The target was an archaeal NIF system FeS cluster assembly NifU C-terminal domain-containing protein.

Target sequence: MVDKQVILDSVGPVQAILDAHDGIVNVLDTTDGVIMISLEGGCTGCSATPMTAMQIYYSLMKLEEVNDVIFANGELPAYMRSFIDDKLNIEQE

Starting binder sequence: SDDDDDDDIARLSKRAIIEMLELALDFLRFLARKFKDNDDDDDDAADILEDIIDFLEAVLEAVEDTDDDSEIAKILKEVVQKVQDALKLLER

Predicted structure:
Amino acid sequence: MVDKQVILDSVGPVQAILDAHDGIVNVLDTTDGVIMISLEGGCTGCSATPMTAMQIYYSLMKLEEVNDVIFANGELPAYMRSFIDDKLNIEQE
Amino acid sequence: SDDDDDDDIARLSKRAIIEMLELALDFLRFLARKFKDNDDDDDDAADILEDIIDFLEAVLEAVEDTDDDSEIAKILKEVVQKVQDALKLLER
Repeated sequence: MVDKQVILDSVGPVQAILDAHDGIVNVLDTTDGVIMISLEGGCTGCSATPMTAMQIYYSLMKLEEVNDVIFANGELPAYMRSFIDDKLNIEQE
Repeated sequence: SDDDDDDDIARLSKRAIIEMLELALDFLRFLARKFKDNDDDDDDAADILEDIIDFLEAVLEAVEDTDDDSEIAKILKEVVQKVQDALKLLER
């Protein structure tokens, strides 16, 4: 079980960037360490959204309690996820 | 955490920006290698990425030298715009 507060603390720096774009990070579910995230707000669907998702994925996947991060609206492109997985030595996709 | 939230927020933002810039740099370097390997003759994309990488390296240095929250916020906004331009090139 992953505490939502630990997740929110880990994305705090990303939230500061999202505030500049009127964006919001939502933690939809944390069951079994699988964190479901949605990004909402002014930059939804713009080029900045994938970069923001990559930053969130990196920050959360570093946490020992987190087994996976899923973006509900597909904000994280597969090639960016693969880049982060390689950087963190993660082979689960 | 303590009495003075403004100072804590400034420090958190600086550390966050440095970490994000480092990740963005690593990603842009990864992209530059992919363009070189996959699209041998795409000099425009490679040049744009190299310019952004040089810009982000200078930005990291500037962020480390300043504690001004408003200046750091301006720098971060410019970084996001530069990375957006790079991502548009990849969608082609």

Every structure, gain, loss and tie described here was estimated by computation rather than measured.

Round 1 introduced M20L/L76H into the starting binder, the initial reference. Met20, on helix 1, lay against target Pro13, Val14, Ile17 and Gln55, with a backbone hydrogen bond to Gln55, while Leu76, on helix 3, touched target Ile17. The variant was superior by the score and became the reference. Leu20 touched only target Gln55, whereas His76 kept the Ile17 contact and hydrogen-bonded to Gln55. Histidine may suit this mixed polar and nonpolar patch, although neither substitution was tested alone.

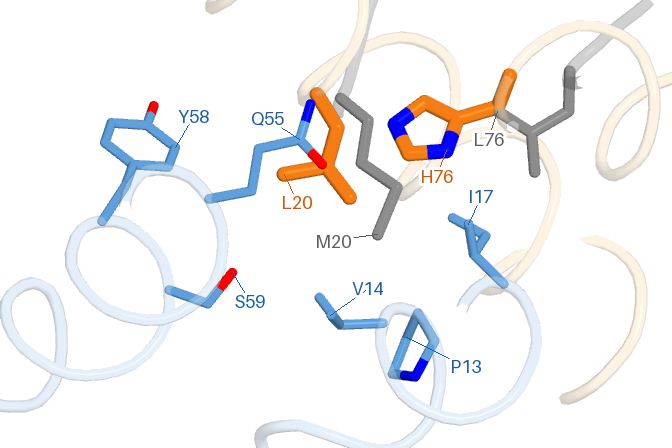
M20L/L76H, with old side chains in gray, new ones in orange, and target residues including Pro13, Ile17 and Gln55 in blue. In every panel, a dashed line is a polar contact in that particular model; the description keeps to bonds found in a majority of the models.

Round 2 tested L23R/V80Y. Binder Leu23 nestled among target Met54, Gln55, Tyr58, Phe83, Ile84 and Lys87, and Val80 grazed target Met51, Thr52 and Gln55. By the score, the pair was far inferior. No reliable binding arrangement was predicted. Arginine may have been unwelcome in a largely hydrophobic site beside a lysine, and tyrosine may have been too bulky.

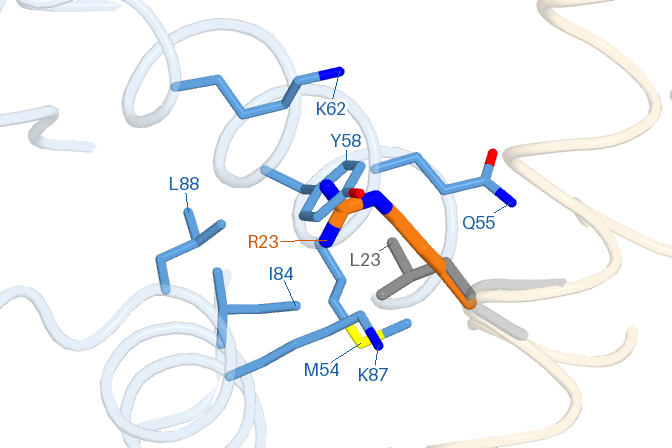
L23R, overlaid on the reference pose, near target Met54, Tyr58, Ile84 and Lys87.

In round 3, L23E/D26I/H76R replaced the same leucine, together with Asp26, which formed a salt bridge with target Lys87, and His76, the partner of target Ile17 and Gln55. This combination scored as far inferior and could not be placed on the target with confidence. Burying a charge and removing a salt bridge were both plausible costs.

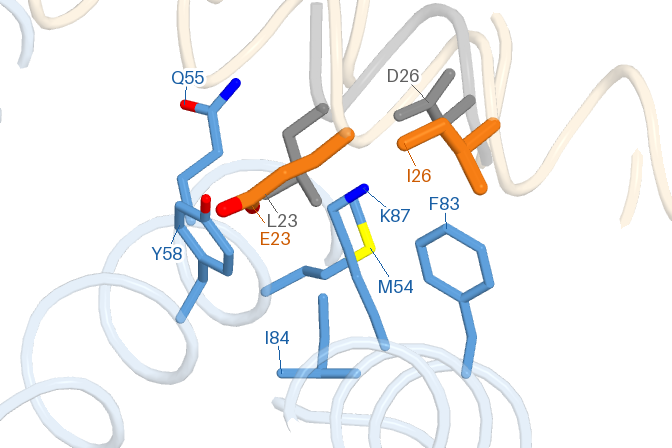
L23E/D26I, superimposed on the reference pose, with target Met54, Tyr58, Phe83 and Lys87.

Round 4 combined L20H/F27Y/H76M. Binder Leu20 and His76 both contacted target Gln55, and Phe27 sat among target Met51, Met54, Tyr79, Met80 and Phe83. The result was inferior by the score. Its contacts were uncertain, but the hydroxyl of Tyr27 and the polar ring of His20 may have been poor replacements for nonpolar surface.

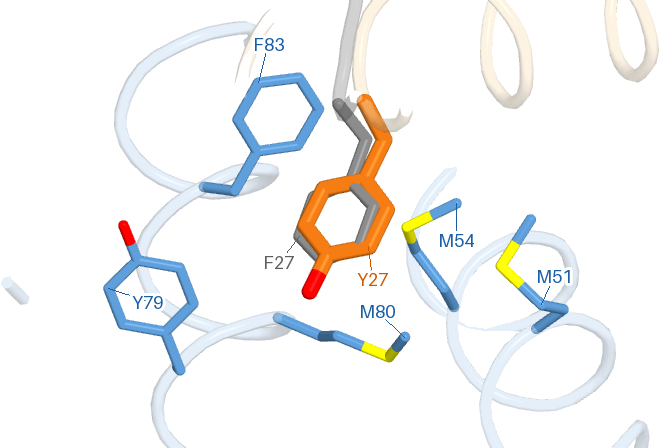
F27Y amid target Met51, Met54, Tyr79, Met80 and Phe83.

The substitutions of round 5, L20I/D26N/L87A, involved binder residues that contacted target Gln55, Lys87 and Met51, respectively. The score rated the variant far inferior, and no dependable complex emerged. Modest changes may have added up: isoleucine branches closer to the backbone than leucine, asparagine lacks the charge for a salt bridge, and alanine has little reach.

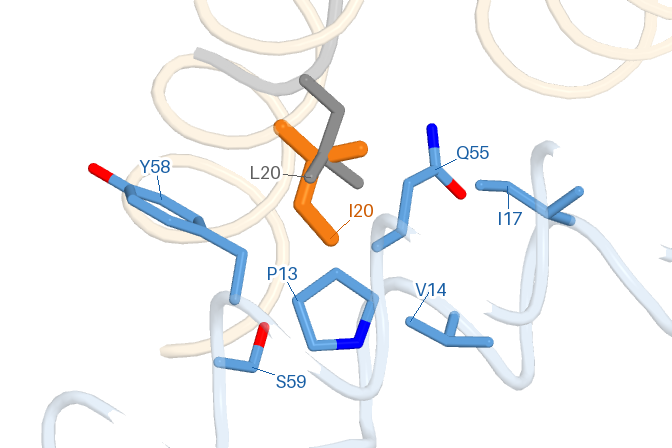
L20I beside target Pro13, Val14, Ile17 and Gln55.

Round 6 examined I17W/L20N. The binder's own Ile17 had no consistent target contact, and Leu20 rested on target Gln55. The design proved inferior by the score. Both new residues touched target Ile17, and Asn20 still met Gln55, but the binder shifted. Its Leu90 reached target Tyr79, while His76 lost its hydrogen bond and Lys77 left target Ala20. The new contacts apparently did not repay the rearrangement.

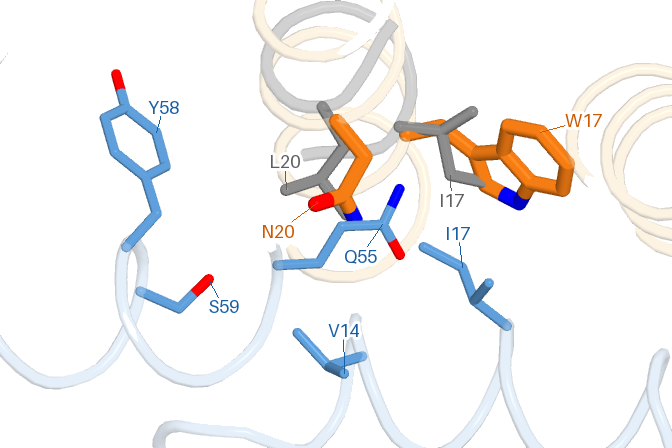
I17W/L20N with target Val14, Ile17, Gln55 and Tyr58.

In round 7, H76F/Q84G replaced the histidine bonded to target Gln55 and a glutamine that touched target Thr49 and Pro50, hydrogen-bonding to the former. The score was essentially unchanged, so the reference stayed. Phe76 lay against target Ile17 and Gln55, Gly84 skimmed target Ser47 and Ala48, and binder Val80 gained contact with Ala48. Either the new packing offset the lost hydrogen bonds, or those bonds contributed little.

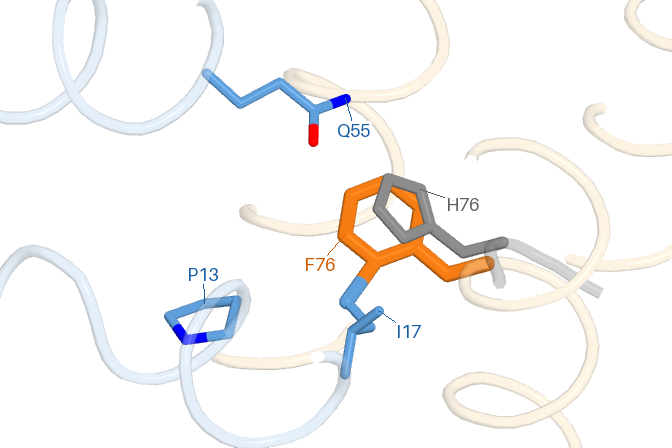
H76F near target Pro13, Ile17 and Gln55.

Round 8 brought D2N/A16Q/A24F. Binder Asp2 lay in a loop without lasting target contact, while Ala16 and Ala24 only brushed target Pro13 and Met51, respectively. Superior by the score, this variant became the reference. Gln16 packed against target Pro13 and hydrogen-bonded to the backbone of Asp9. Phe24 reached target Met51, Met54 and Gln55, although binder Leu23 lost touch with target Ile84. The larger side chains probably filled space that the alanines had left empty, but their separate contributions were unknown.

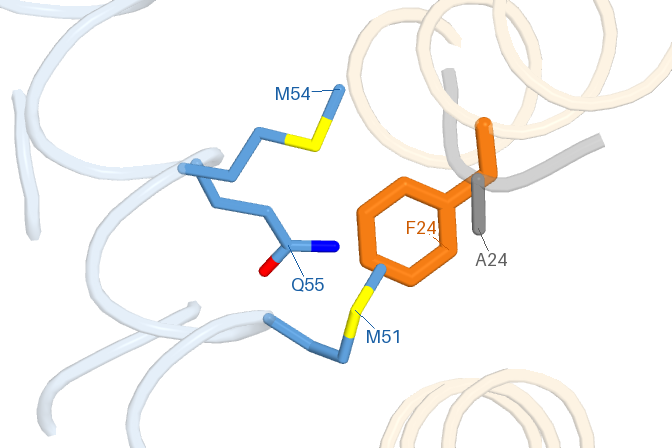
A24F beside target Met51, Met54 and Gln55.

Round 9 applied E19Q/L23Y/F27A. Binder Glu19 made a hydrogen bond to target Tyr58 and a salt bridge to Lys62. Leu23 touched target Met54, Tyr58 and Lys87, and Phe27 touched target Met54, Tyr79, Met80 and Phe83. The outcome was far inferior by the score, with no trustworthy placement. Loss of a charge pair, crowding at position 23 and a cavity at position 27 could each have contributed.

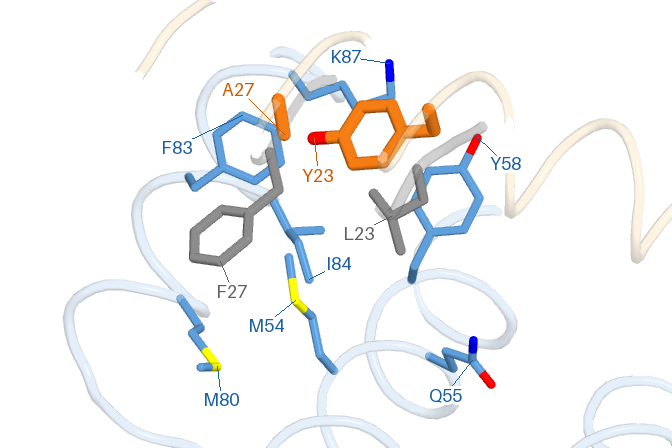
L23Y/F27A, laid over the reference pose, near target Met54, Tyr58, Met80 and Phe83.

In round 10, F27V/H76M/Q84Y altered that phenylalanine again, along with His76, then against target Pro13, Ile17 and Gln55, and Gln84, which touched target Ser47 and bonded to the backbone of Ala48. The score placed the variant far inferior to the reference. Its position was unresolved, but valine, like alanine, may have been too small to cover the methionine and aromatic patch.

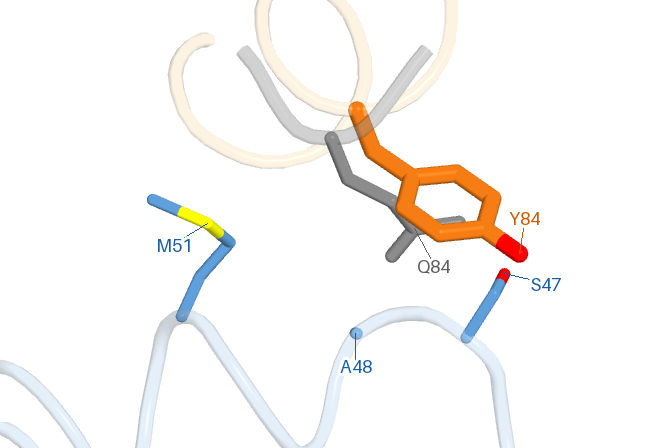
Q84Y, overlaid on the reference pose, with target Ser47, Ala48 and Met51.

Round 11 tested L12K/K77E. Binder Leu12 had no regular partner on the target, and Lys77 leaned on target Ile17. The pair was superior by the score, and both substitutions were carried forward. Lys12 made no stable contact, whereas Glu77 kept the packing and added a hydrogen bond to target His21. A carboxylate readily accepts such a bond from histidine, making this the likelier, though unisolated, source of the gain.

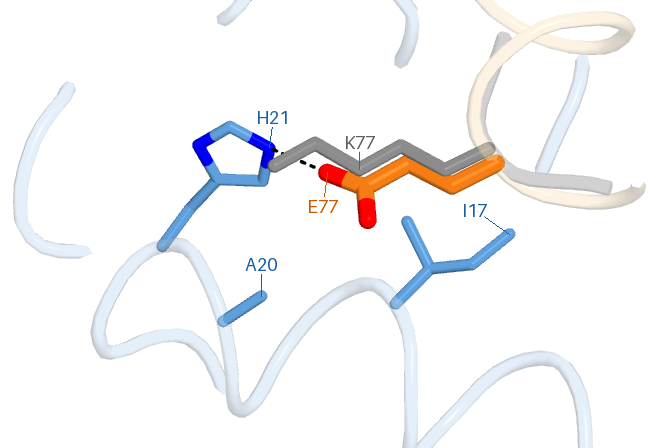
K77E near target Ile17, Ala20 and His21.

Round 12 introduced E19R/V80Q/L87E. Binder Glu19 engaged target Tyr58 and Lys62, Val80 touched target Ile17, and Leu87 touched target Met51. By the score, the design was far inferior. Arg19 placed a positive charge near target Lys62, Gln80 hydrogen-bonded to target Thr52, and Glu87 remained against the nonpolar Met51. Binder Gln16 lost its bond to target Asp9, and binder Ile17 and His76 parted from target Pro13. Repulsion and poorer packing probably outweighed the new bond.

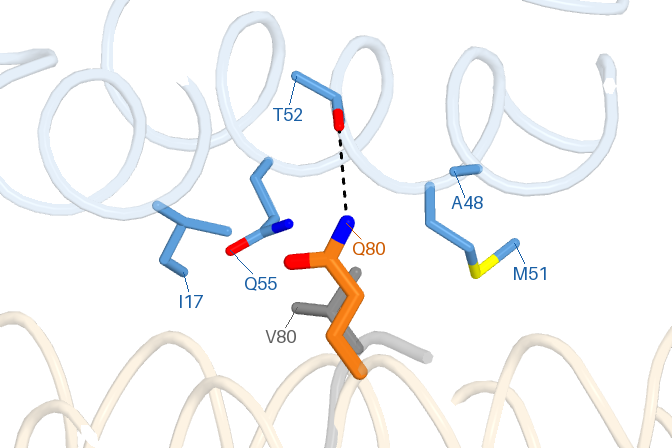
V80Q among target Ile17, Met51, Thr52 and Gln55.

In round 13, S70D/E91M changed two helix 3 residues that lacked persistent target contacts. The variant scored as superior and replaced the reference. Asp70 still had no partner, and Met91 only grazed target Tyr79, so the contacts did not readily explain the improvement.

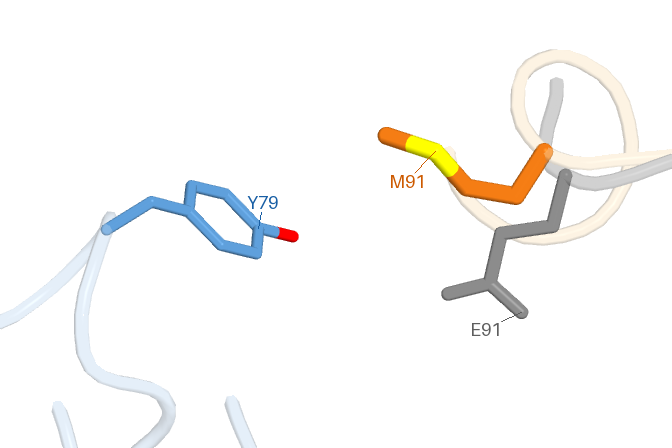
E91M beside target Tyr79.

Round 14 examined Q16H/F30I. Binder Gln16 touched target Pro13 and hydrogen-bonded to the backbone of Asp9 and Ser10, while Phe30 rested on target Phe83. The score judged this pair inferior. Both packing contacts survived, but His16 made neither hydrogen bond. Its ring may have lacked the reach of a flexible amide, and isoleucine may have covered Phe83 less well.

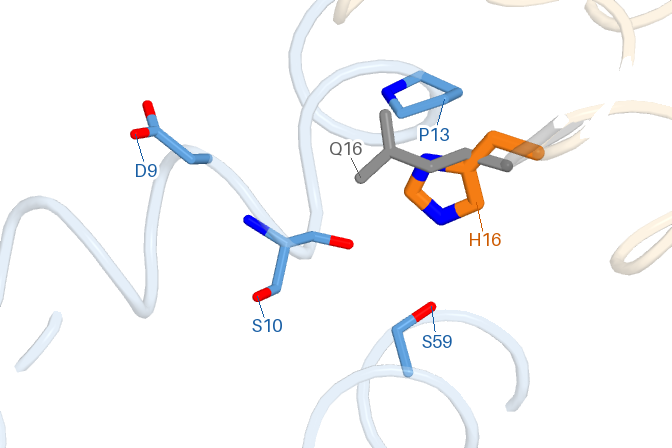
Q16H with target Asp9, Ser10 and Pro13.

Round 15 paired H76L/V80Q. Both original residues touched target Ile17, and His76 also met target Pro13 and bonded to Gln55. The result was far inferior by the score. Leu76 retained only the Ile17 contact, and Gln80 again exchanged packing for a bond to target Thr52. Binder Met91 settled against target Tyr79, but Gln16 lost its bond to target Asp9. The resemblance to round 12 suggested that glutamine suited position 80 poorly, although it was never tested alone.

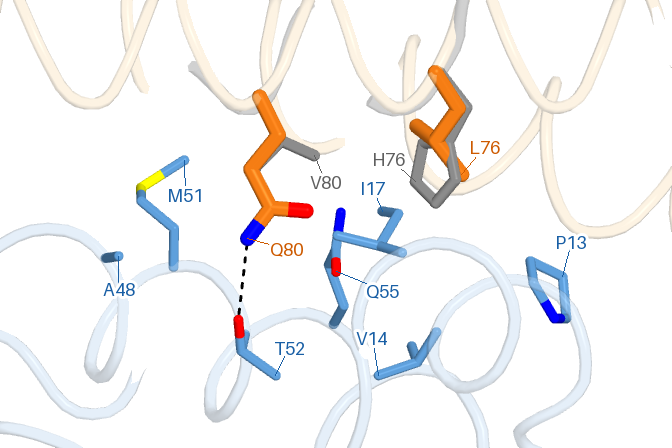
H76L/V80Q near target Pro13, Ile17, Thr52 and Gln55.

In round 16, S13M/E57K replaced a serine that lightly touched target Pro13 and a helix 2 glutamate with no steady contact. The variant was about equal by the score and was not retained. Binder Met13 and Leu20 both packed against target Pro13, while Lys57 found no partner. Extra contact with this proline seemed to offer little.

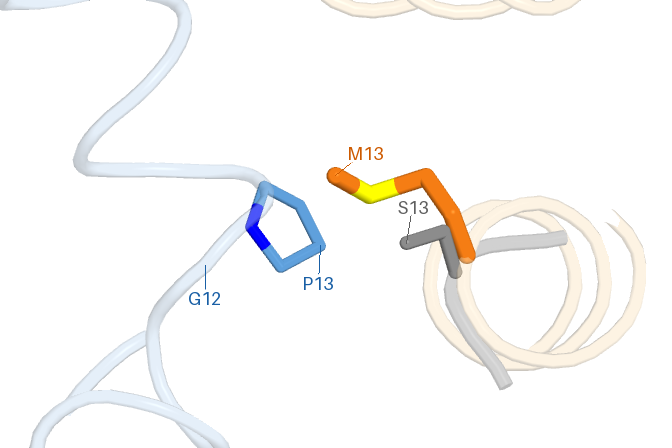
S13M beside target Gly12 and Pro13.

Round 17 tested L28F/D51R, on helices 1 and 2, where neither original residue consistently reached the target. The score showed no appreciable difference, and the reference stood. Phe28 met target Met51 and binder Met91 met target Tyr79, while Arg51 remained unengaged. The added contacts did not explain the tie.

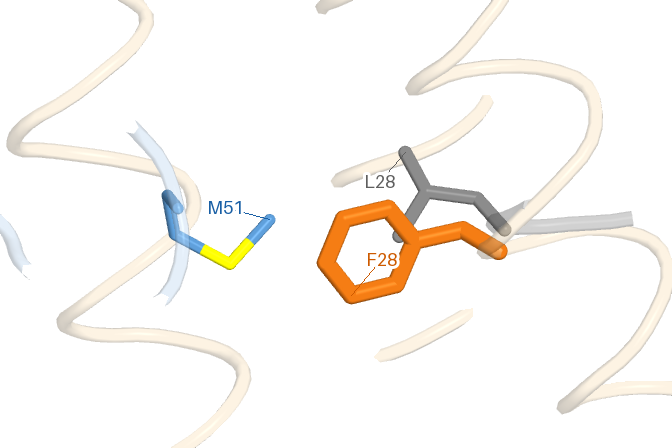
L28F next to target Met51.

Round 18 applied L20P/L23Y to the leucine resting on target Gln55 and the leucine among target Met54, Tyr58 and Lys87. The variant was far inferior by the score, and its binding mode could not be assigned. Proline lacks a backbone amide hydrogen and may have distorted helix 1, while tyrosine may again have crowded position 23.

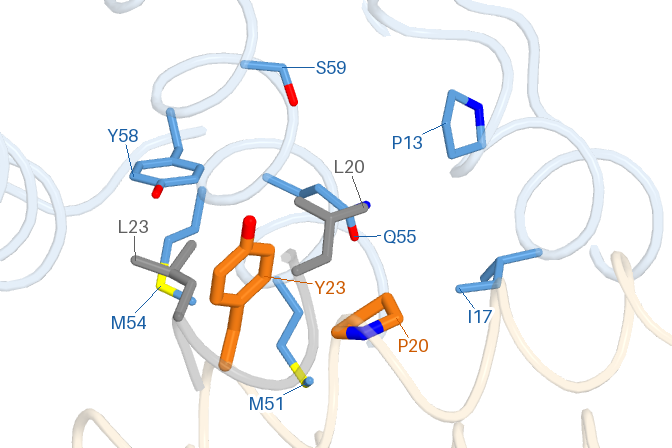
L20P/L23Y near target Ile17, Met54, Gln55 and Tyr58.

The best design overall was that of round 13, which carried D2N/L12K/A16Q/M20L/A24F/S70D/L76H/K77E/E91M. It was far superior to the starting binder by the score, and its interface was predicted with confidence.

Final binder sequence: SNDDDDDDIARKSKRQIIELLELFLDFLRFLARKFKDNDDDDDDAADILEDIIDFLEAVLEAVEDTDDDDEIAKIHEEVVQKVQDALKLLMR

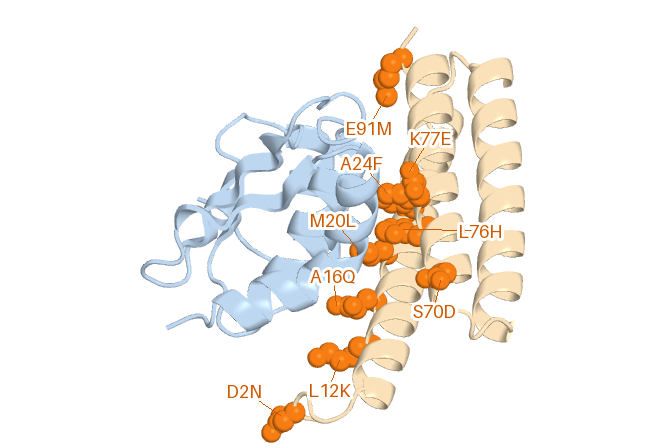
The whole final complex, with the target in pale blue, the binder in pale orange, and side chains that differ from the start as orange spheres.

Against this target, the predictions favored a hydrophobic face built from binder helices 1 and 3. On helix 1, Leu20, Leu23, Phe24, Phe27 and Phe30 covered the target surface around Met51, Met54, Gln55, Tyr58 and Phe83. On helix 3, the compact Val80 met target Ile17, and Val83 and Leu87 met target Met51. Around this face, the preferred residues were polar ones with matching partners: Glu19 and Asp26 for target Lys62 and Lys87, Gln16 for the target backbone at Asp9 and Ser10, and Glu77 for target His21. His76 combined packing with a bond to target Gln55, although phenylalanine was tolerated there alongside Gln84's replacement by glycine.

The predictions disfavored designs with a charge or tyrosine at binder position 23, a small residue at 27, a polar residue or proline at 20, glutamine or tyrosine at 80, or loss of the acids at 19 and 26. Because every substitution came with others, these preferences remained inferences. Predicted binding generally fared best when new contacts left the existing hydrophobic face and salt bridges in place.